# Side-chain swaps in a minibinder against an Anaerolineae STAS/SEC14 domain-containing protein

The starting design is a 64-residue helical minibinder that rests its first and third helices on the target, a STAS/SEC14 domain-containing protein from Anaerolineae. All structures and binding outcomes here are computed, not measured.

Target: MNVNDYEIEWLTDRVILITWHKSPMDPNVTTAYIRELHEILYSVTEPIFFLSDLRKGRIQDVRALQGLAELTKHKNWGGGASFSQNPLTRIFVDTVRRLAADINTRDGIFLTPEKAIAYLESLEPHITEDIDWNAVLGLNDD

Starting design: SEREQVIDLLQRAIDAEVRGDLDASEAAVNEIYARFGKSNPDNFGETVFRFYSDYQDYLAAARQ

Folding the sequences together gives this model.
Amino acid sequence: MNVNDYEIEWLTDRVILITWHKSPMDPNVTTAYIRELHEILYSVTEPIFFLSDLRKGRIQDVRALQGLAELTKHKNWGGGASFSQNPLTRIFVDTVRRLAADINTRDGIFLTPEKAIAYLESLEPHITEDIDWNAVLGLNDD
Amino acid sequence: SEREQVIDLLQRAIDAEVRGDLDASEAAVNEIYARFGKSNPDNFGETVFRFYSDYQDYLAAARQ
């Protein structure tokens, strides 16, 4: 696994942060990522929530992301939110989710981390209340 | 199928962006909208429409 491209971090026992540090050039990175998420979803006993930081990178293989969208149907996929300022990234993510997932999925793509976090809170109130987002996402970059 | 054609066009748009070919990327995105916008309940073109203004601003900035 190439941990330089992405990082998966438990922020609480019910909230995961996924950070893409760069867009993967090796397709095995995307395969390993999807396998890791599959293992997580089958290891937990209640729904969990995903925040994906796509500010610096994204999966580039449409069919691989389509496979990820199928994982969002798992009973322990509580919901997900992604954020990026790149409009093509947002088009890519949203369209693949519409192609692969039920239109009533608990997933969204947003311009800012604040909107993505608010979306997770809309799915399960208080789910992120113990998280210091400025520290986690580097929003107060002094 | 319509789904497979959208997938292929999305992949083309992404690949073009990666290589810096903004004209090819724009053409692929526009083709999704023109061919598949509002043609079914999922409205594959609606995604392009929702973000299209931002995408055009992005292209204009990148072409400066």

Binder helix 1 lays Ile7, Leu10 and Ile14 across a largely nonpolar patch that includes target Val62, Leu88, Phe92 and Thr95. Helix 3 follows the target helix bearing Pro87, Ile91 and Asp94. Salt bridges join binder Asp8, Glu17, Arg50 and Asp54 to target Arg63, Arg58, Asp94 and Arg90, respectively.

## Design 1: Ala13Arg

Ala13, in helix 1, only grazes target Leu88. Should it become arginine, recognition of the target is predicted to deteriorate. No reliable pose emerges, perhaps because a long, charged side chain fits poorly beside this nonpolar patch.

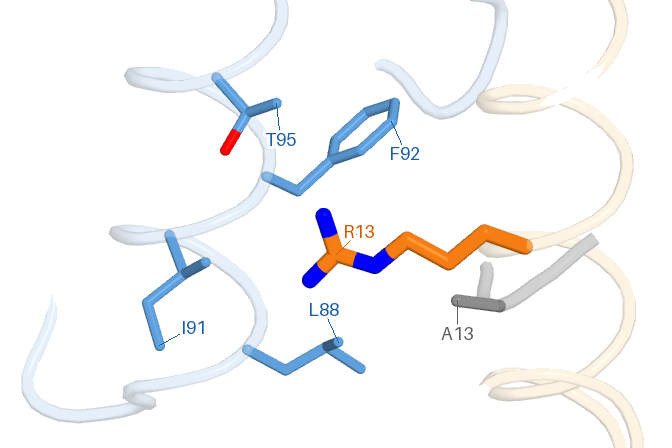
Ala13Arg near target Leu88, Ile91, Phe92 and Thr95, with the old side chain gray, the new one orange and target residues blue. These views use one predicted model apiece and draw its polar contacts as dashes; only those that persist from model to model count as bonds in the text.

## Design 2: Gln11Trp and Glu17Asp

Gln11 hydrogen-bonds to the target backbone at Gln60 and Val62, while Glu17 pairs with target Arg58 and hydrogen-bonds to Asn86. Applied together, the swaps are predicted to be detrimental to binding. The pose becomes uncertain. Tryptophan lacks glutamine's amide and aspartate has less reach, so either could be responsible.

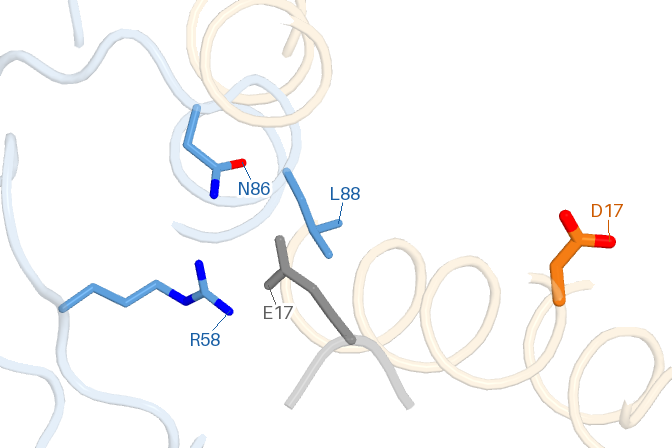
Glu17Asp, overlaid on the earlier pose, with target Arg58, Asn86 and Leu88.

## Design 3: Leu10Phe and Asp42Tyr

Leu10 rests on target Thr95, and the loop residue Asp42 skims target Arg98. Set against the running best, the variant is about equal in predicted binding and is not kept. Phe10 reaches target Val62, Phe92, Thr95 and Val96, while Tyr42 finds no lasting partner. The pose shifts and Ile14 loses target Arg58 and Leu88, so gains and losses may cancel.

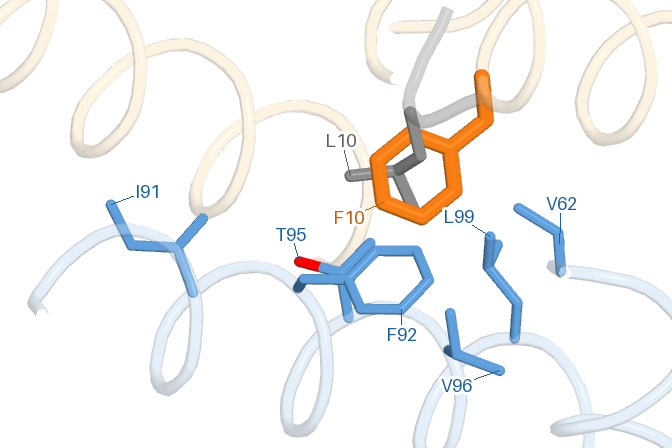
Leu10Phe with target Val62, Phe92, Thr95 and Val96.

## Design 4: Gln11Arg and Glu17Asn

These swaps replace the helix 1 residues that hold the target's Gln60 and Val62 backbone and its Arg58 side chain. Once both are introduced, the modelled interaction weakens. The binder cannot be placed with confidence. Asparagine cannot form a salt bridge, and the added arginine may be unwelcome on an already basic surface.

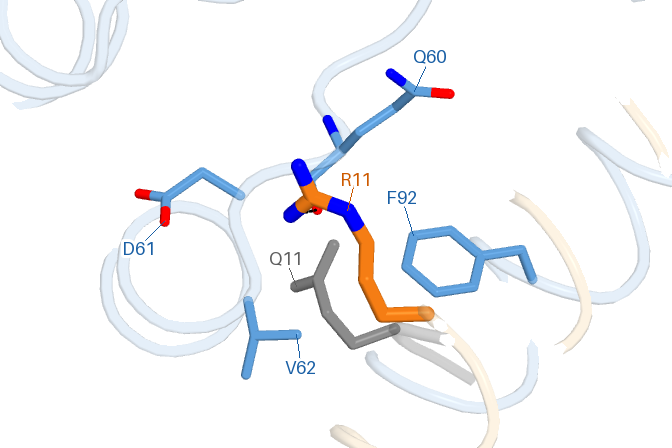
Gln11Arg with target Gln60, Asp61, Val62 and Phe92.

## Design 5: Val29Glu and Tyr58Glu

Val29, in helix 2, lightly contacts target Leu88 and Ile91, and Tyr58, in helix 3, lies against target Pro87. The variant is expected to be far less able to bind. It yields no dependable pose, plausibly because both swaps bring charge to a nonpolar surface.

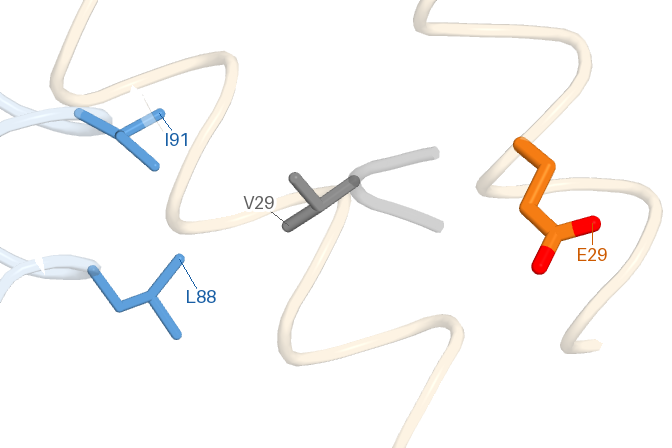
Val29Glu, overlaid on the earlier pose, with target Leu88 and Ile91.

## Design 6: Phe51Leu

Phe51, in helix 3, leans on target Arg90, Ile91 and Asp94. Should it become leucine, predicted recognition improves greatly, and this design becomes the running best. Leu51 meets target Thr95 in a shifted pose, where binder Ile7, Leu10 and Thr47 gain target Gln66, Val62 and Leu99, respectively, though Arg3 and Ile14 give up contacts. The smaller side chain probably lets the helices settle more favorably.

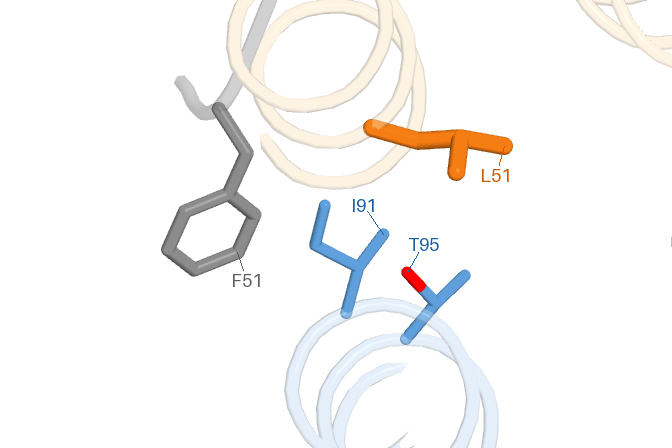
Phe51Leu, with the old binder overlaid on the new pose, beside target Ile91 and Thr95.

## Design 7: Ile7Lys and Arg50His

Ile7 touches target Val62, Arg63 and Gln66, while Arg50 pairs with target Asp94 and lies against Arg98. Applied to this binder, the swaps are predicted to hinder binding. Lys7 keeps its neighbors and adds a hydrogen bond to target Gln66, but His50 only brushes Arg98. The missing salt bridge is a possible cause.

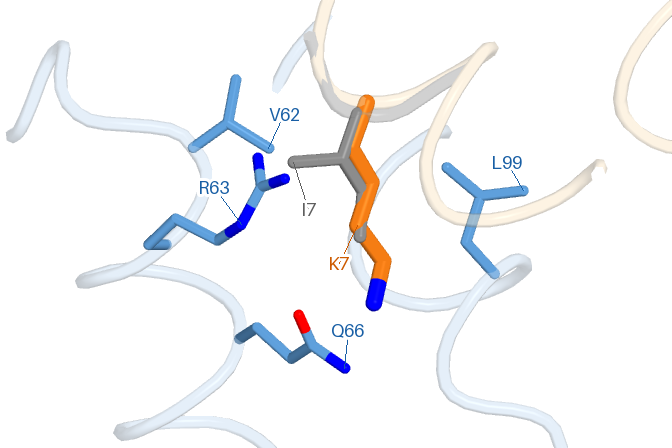
Ile7Lys with target Val62, Arg63, Gln66 and Leu99.

## Design 8: Arg50Asp

Arg50, with its bridge to target Asp94 and contact with Arg98, now changes alone. Compared with the running best, the variant's computed binding is far inferior. Asp50 makes no stable contact, the pose moves, and Thr47 loses target Arg98 and Leu99. A short acid probably lacks the reach to support this edge and may be repelled by target Asp94.

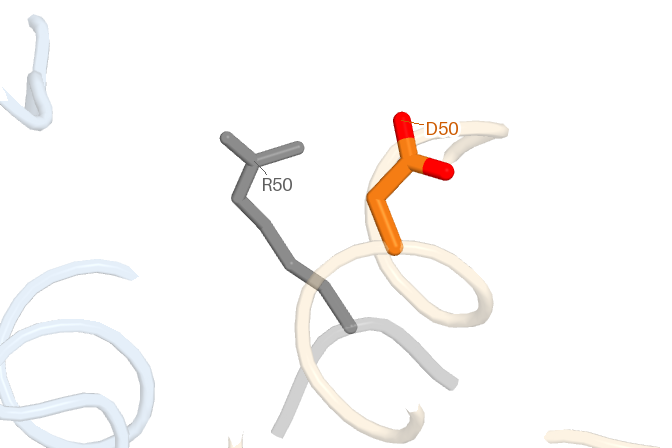
Arg50Asp, with the old binder overlaid on the new pose and no target residue near enough to draw.

## Design 9: Ile7Phe and Pro41Asn

Ile7 sits against target Val62, Arg63 and Gln66, whereas Pro41, in a loop, has no consistent target partner. Once both are swapped, the predicted interaction strengthens, giving a new running best. Phe7 keeps target Val62 and Gln66 and extends to Val96, Leu99 and Ala100, while Asn41 stays clear. Fuller coverage of this nonpolar patch may help, though the swaps are not separated.

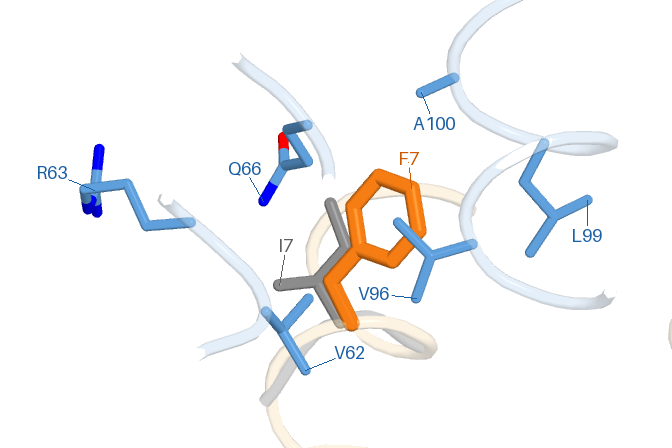
Ile7Phe with target Val62, Gln66, Val96, Leu99 and Ala100.

## Design 10: Ile14Val and Arg50Glu

Ile14 contacts target Gln60 and Phe92, and Arg50 now sits near the like charge of target Arg98. The variant is predicted to leave the binder less able to bind. Val14 keeps both neighbors and Glu50 forms a salt bridge with target Arg98, so the contacts do not explain the decline.

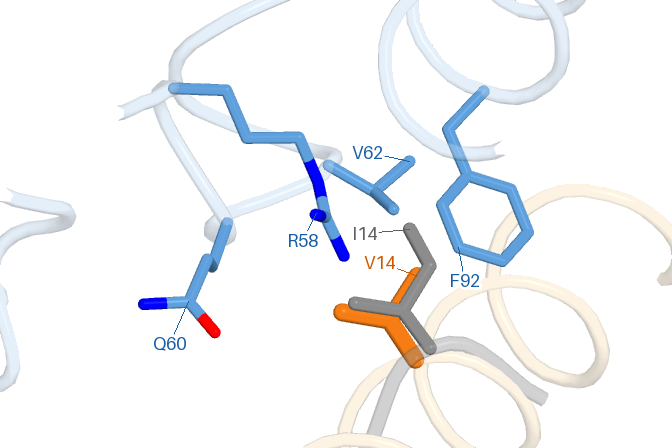
Ile14Val with target Arg58, Gln60, Val62 and Phe92.

## Design 11: Leu51Lys and Tyr55Ile

In helix 3, Leu51 meets target Thr95 and Tyr55 covers target Leu88 and Phe92. Should both swaps be made, recognition is expected to deteriorate sharply. Both new residues contact target Ile91, and Lys51 pairs with Asp94. That bridge apparently cannot offset other losses, including Thr47's hold on target Thr95 and Leu99 and Asn43's hydrogen bond to the target backbone.

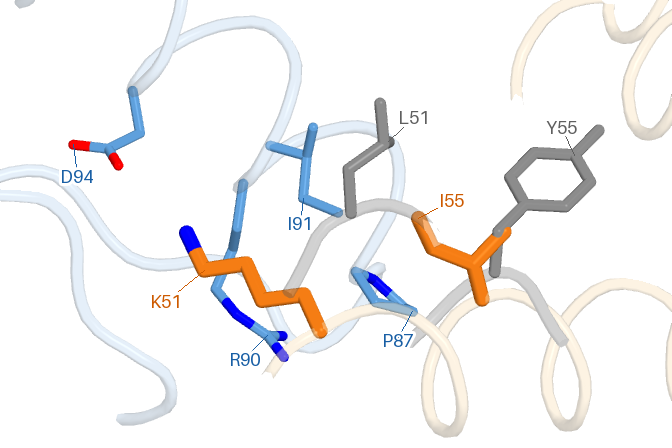
Tyr55Ile and Leu51Lys, with the old binder overlaid on the new pose, beside target Pro87, Arg90, Ile91 and Asp94.

## Design 12: Ala13Arg and Asn43Ser

Ala13 now grazes target Phe92, and the loop residue Asn43 hydrogen-bonds to the backbone of target Arg98. Together, the swaps are predicted to be highly detrimental to binding. No trustworthy pose is found. Arg13 is already unfavorable alone in design 1, and serine may be too short to keep the hydrogen bond.

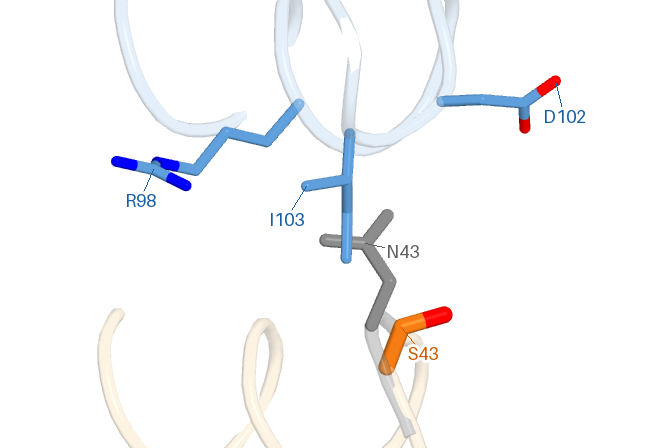
Asn43Ser with target Arg98, Asp102 and Ile103.

## Design 13: Ala13Gly

This swap removes the methyl group that skims target Phe92. Set against the running best, the variant is essentially indistinguishable in predicted binding and is not adopted. Gly13 has the same marginal contact, suggesting that this position needs little side chain.

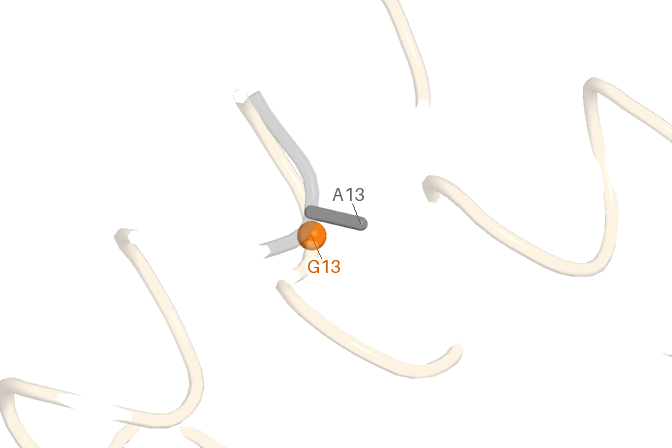
Ala13Gly, with no target residue near enough to draw.

## Design 14: Phe7Gln and Ile14Tyr

Phe7 spans target Val62, Gln66, Val96, Leu99 and Ala100, while Ile14 touches target Gln60 and Phe92. Once both are replaced, the modelled interaction weakens markedly. Gln7 hydrogen-bonds to target Gln66 but loses Val96, Leu99 and Ala100. Tyr14 keeps its neighbors and hydrogen-bonds to target Arg58. Its bulk may be a strain, but the contacts do not settle the cause.

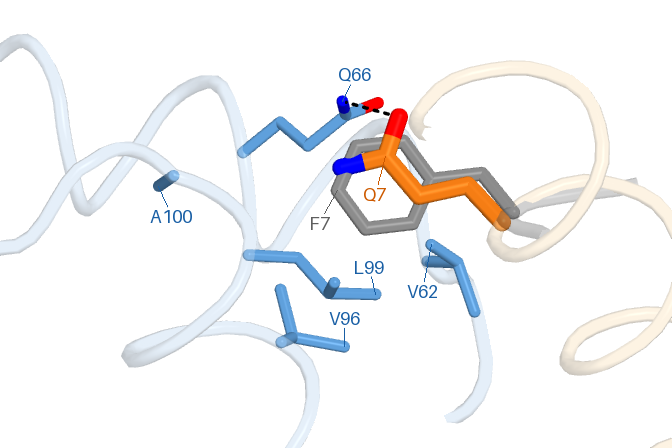
Phe7Gln with target Val62, Gln66, Val96, Leu99 and Ala100.

## Design 15: Ser25Leu and Phe44Ile

Ser25, in helix 2, has no regular target contact, and Phe44, in helix 3, rests on target Leu99. The variant is expected to be better able to bind and becomes the running best. Leu25 reaches target Phe92, which Tyr55 releases, while Ile44 only skims Leu99. Nonpolar contact from helix 2 may explain the gain, though neither swap is tested alone.

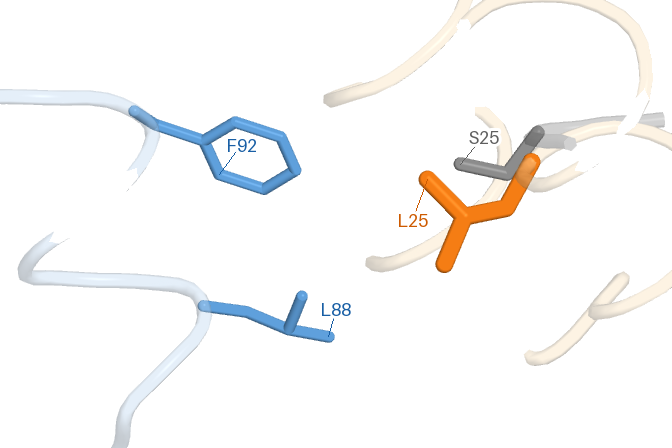
Ser25Leu with target Leu88 and Phe92.

## Design 16: Tyr55Phe

Tyr55 lies against target Leu88. Should it become phenylalanine, recognition is predicted to continue much as before, and the running best stands. Phe55 keeps the contact, so the hydroxyl seems dispensable.

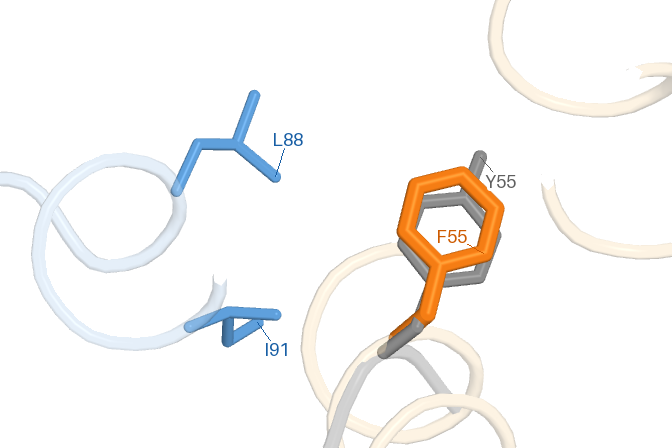
Tyr55Phe with target Leu88 and Ile91.

## Design 17: Arg3Asn and Leu51Val

Arg3 hydrogen-bonds to the backbone of target Leu99, and Leu51 now only brushes target Ile91 and Thr95. Applied together, the swaps are predicted to harm binding severely. Asn3 keeps the hydrogen bond and Val51 engages both neighbors more fully, but Leu25 loses target Phe92. Valine may disturb how the helices sit, although the contacts poorly explain so large a drop.

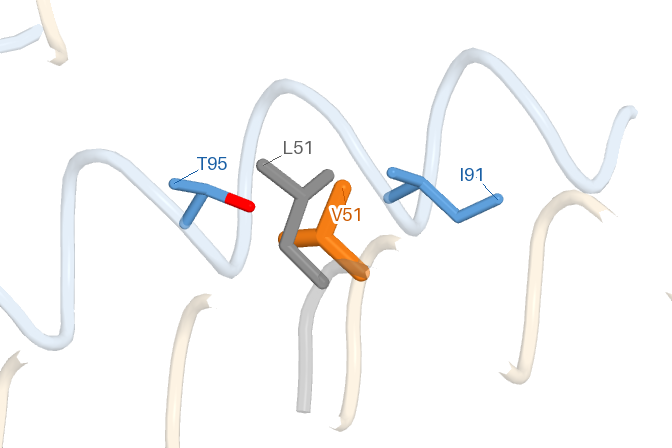
Leu51Val with target Ile91 and Thr95.

## Design 18: Arg3Gln and Gln11Tyr

Both positions hydrogen-bond to the target backbone, Arg3 at Leu99 and Gln11 at Gln60 and Val62. Against the running best, the variant's computed binding is far inferior. Gln3 just grazes target Leu99 and Ala100, and Tyr11 merely lies against Val62. Losing backbone hydrogen bonds at both sites is the likely cost.

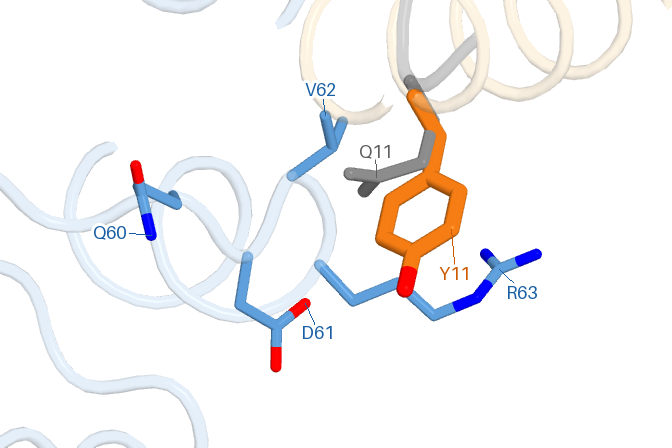
Gln11Tyr with target Gln60, Asp61, Val62 and Arg63.

## Design 19: Phe7Lys and Phe49Asn

Phe7 covers target Val62, Gln66, Val96, Leu99 and Ala100, while Phe49, in helix 3, has no persistent target contact. Once both are swapped, the predicted interaction persists roughly unaltered, and the running best stays. Lys7 retains target Val62 and Gln66, hydrogen-bonding to the latter, and Asn49 remains off the interface. The ring therefore appears replaceable, at least alongside Asn49.

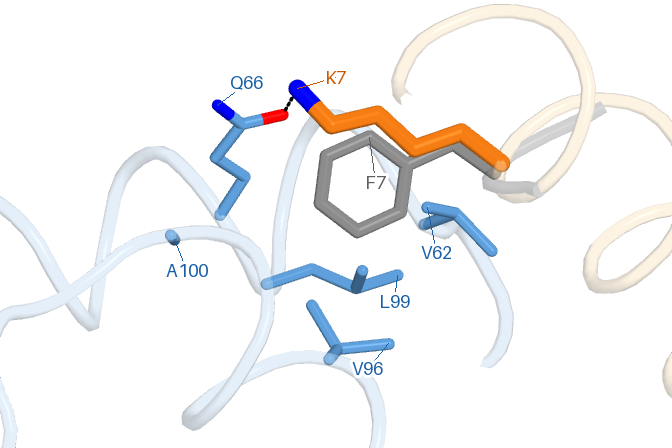
Phe7Lys with target Val62, Gln66, Val96, Leu99 and Ala100.

## The final design and what the target favors

Design 15 is the overall best, carrying Ile7Phe, Ser25Leu, Pro41Asn, Phe44Ile and Phe51Leu. Its interface is modelled with confidence, and its predicted binding is far better than that of the starting design.

Final design: SEREQVFDLLQRAIDAEVRGDLDALEAAVNEIYARFGKSNNDNIGETVFRLYSDYQDYLAAARQ

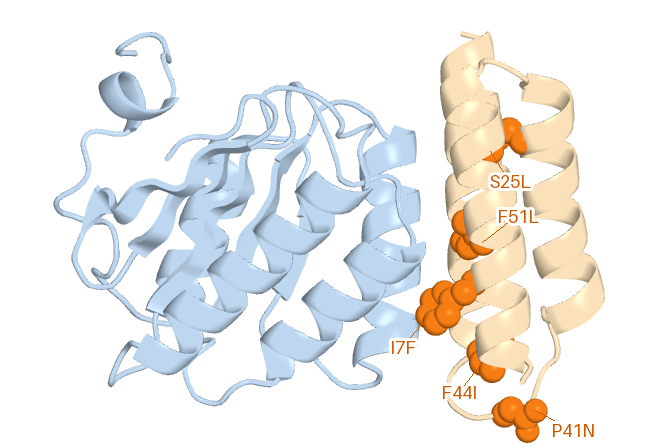
The final complex, with the target pale blue, the binder pale orange and side chains that differ from the start as orange spheres.

The predictions favor nonpolar cover for target Val62, Leu88, Phe92, Thr95 and Leu99, supplied by binder Phe7, Leu10, Ile14, Leu25 and Thr47, with an aromatic ring at 55 and Tyr58 beside target Pro87. Leucine at 51 gives the only gain traced to a single swap. Position 7 is more forgiving, accepting lysine in one pairing.

Around this patch, they favor keeping Gln11, Arg3 and Asn43 for hydrogen bonds to the target backbone, and Glu17 for target Arg58, although the evidence comes from paired swaps. Arginine is preferred at 50 despite nearby target Arg98, and position 13 is best kept small.

The predictions disfavor arginine at 13 and aspartate at 50. Less certainly, they disfavor acids at 29 and 58, lysine or valine at 51, and new salt bridges or hydrogen bonds bought at the expense of the existing fit.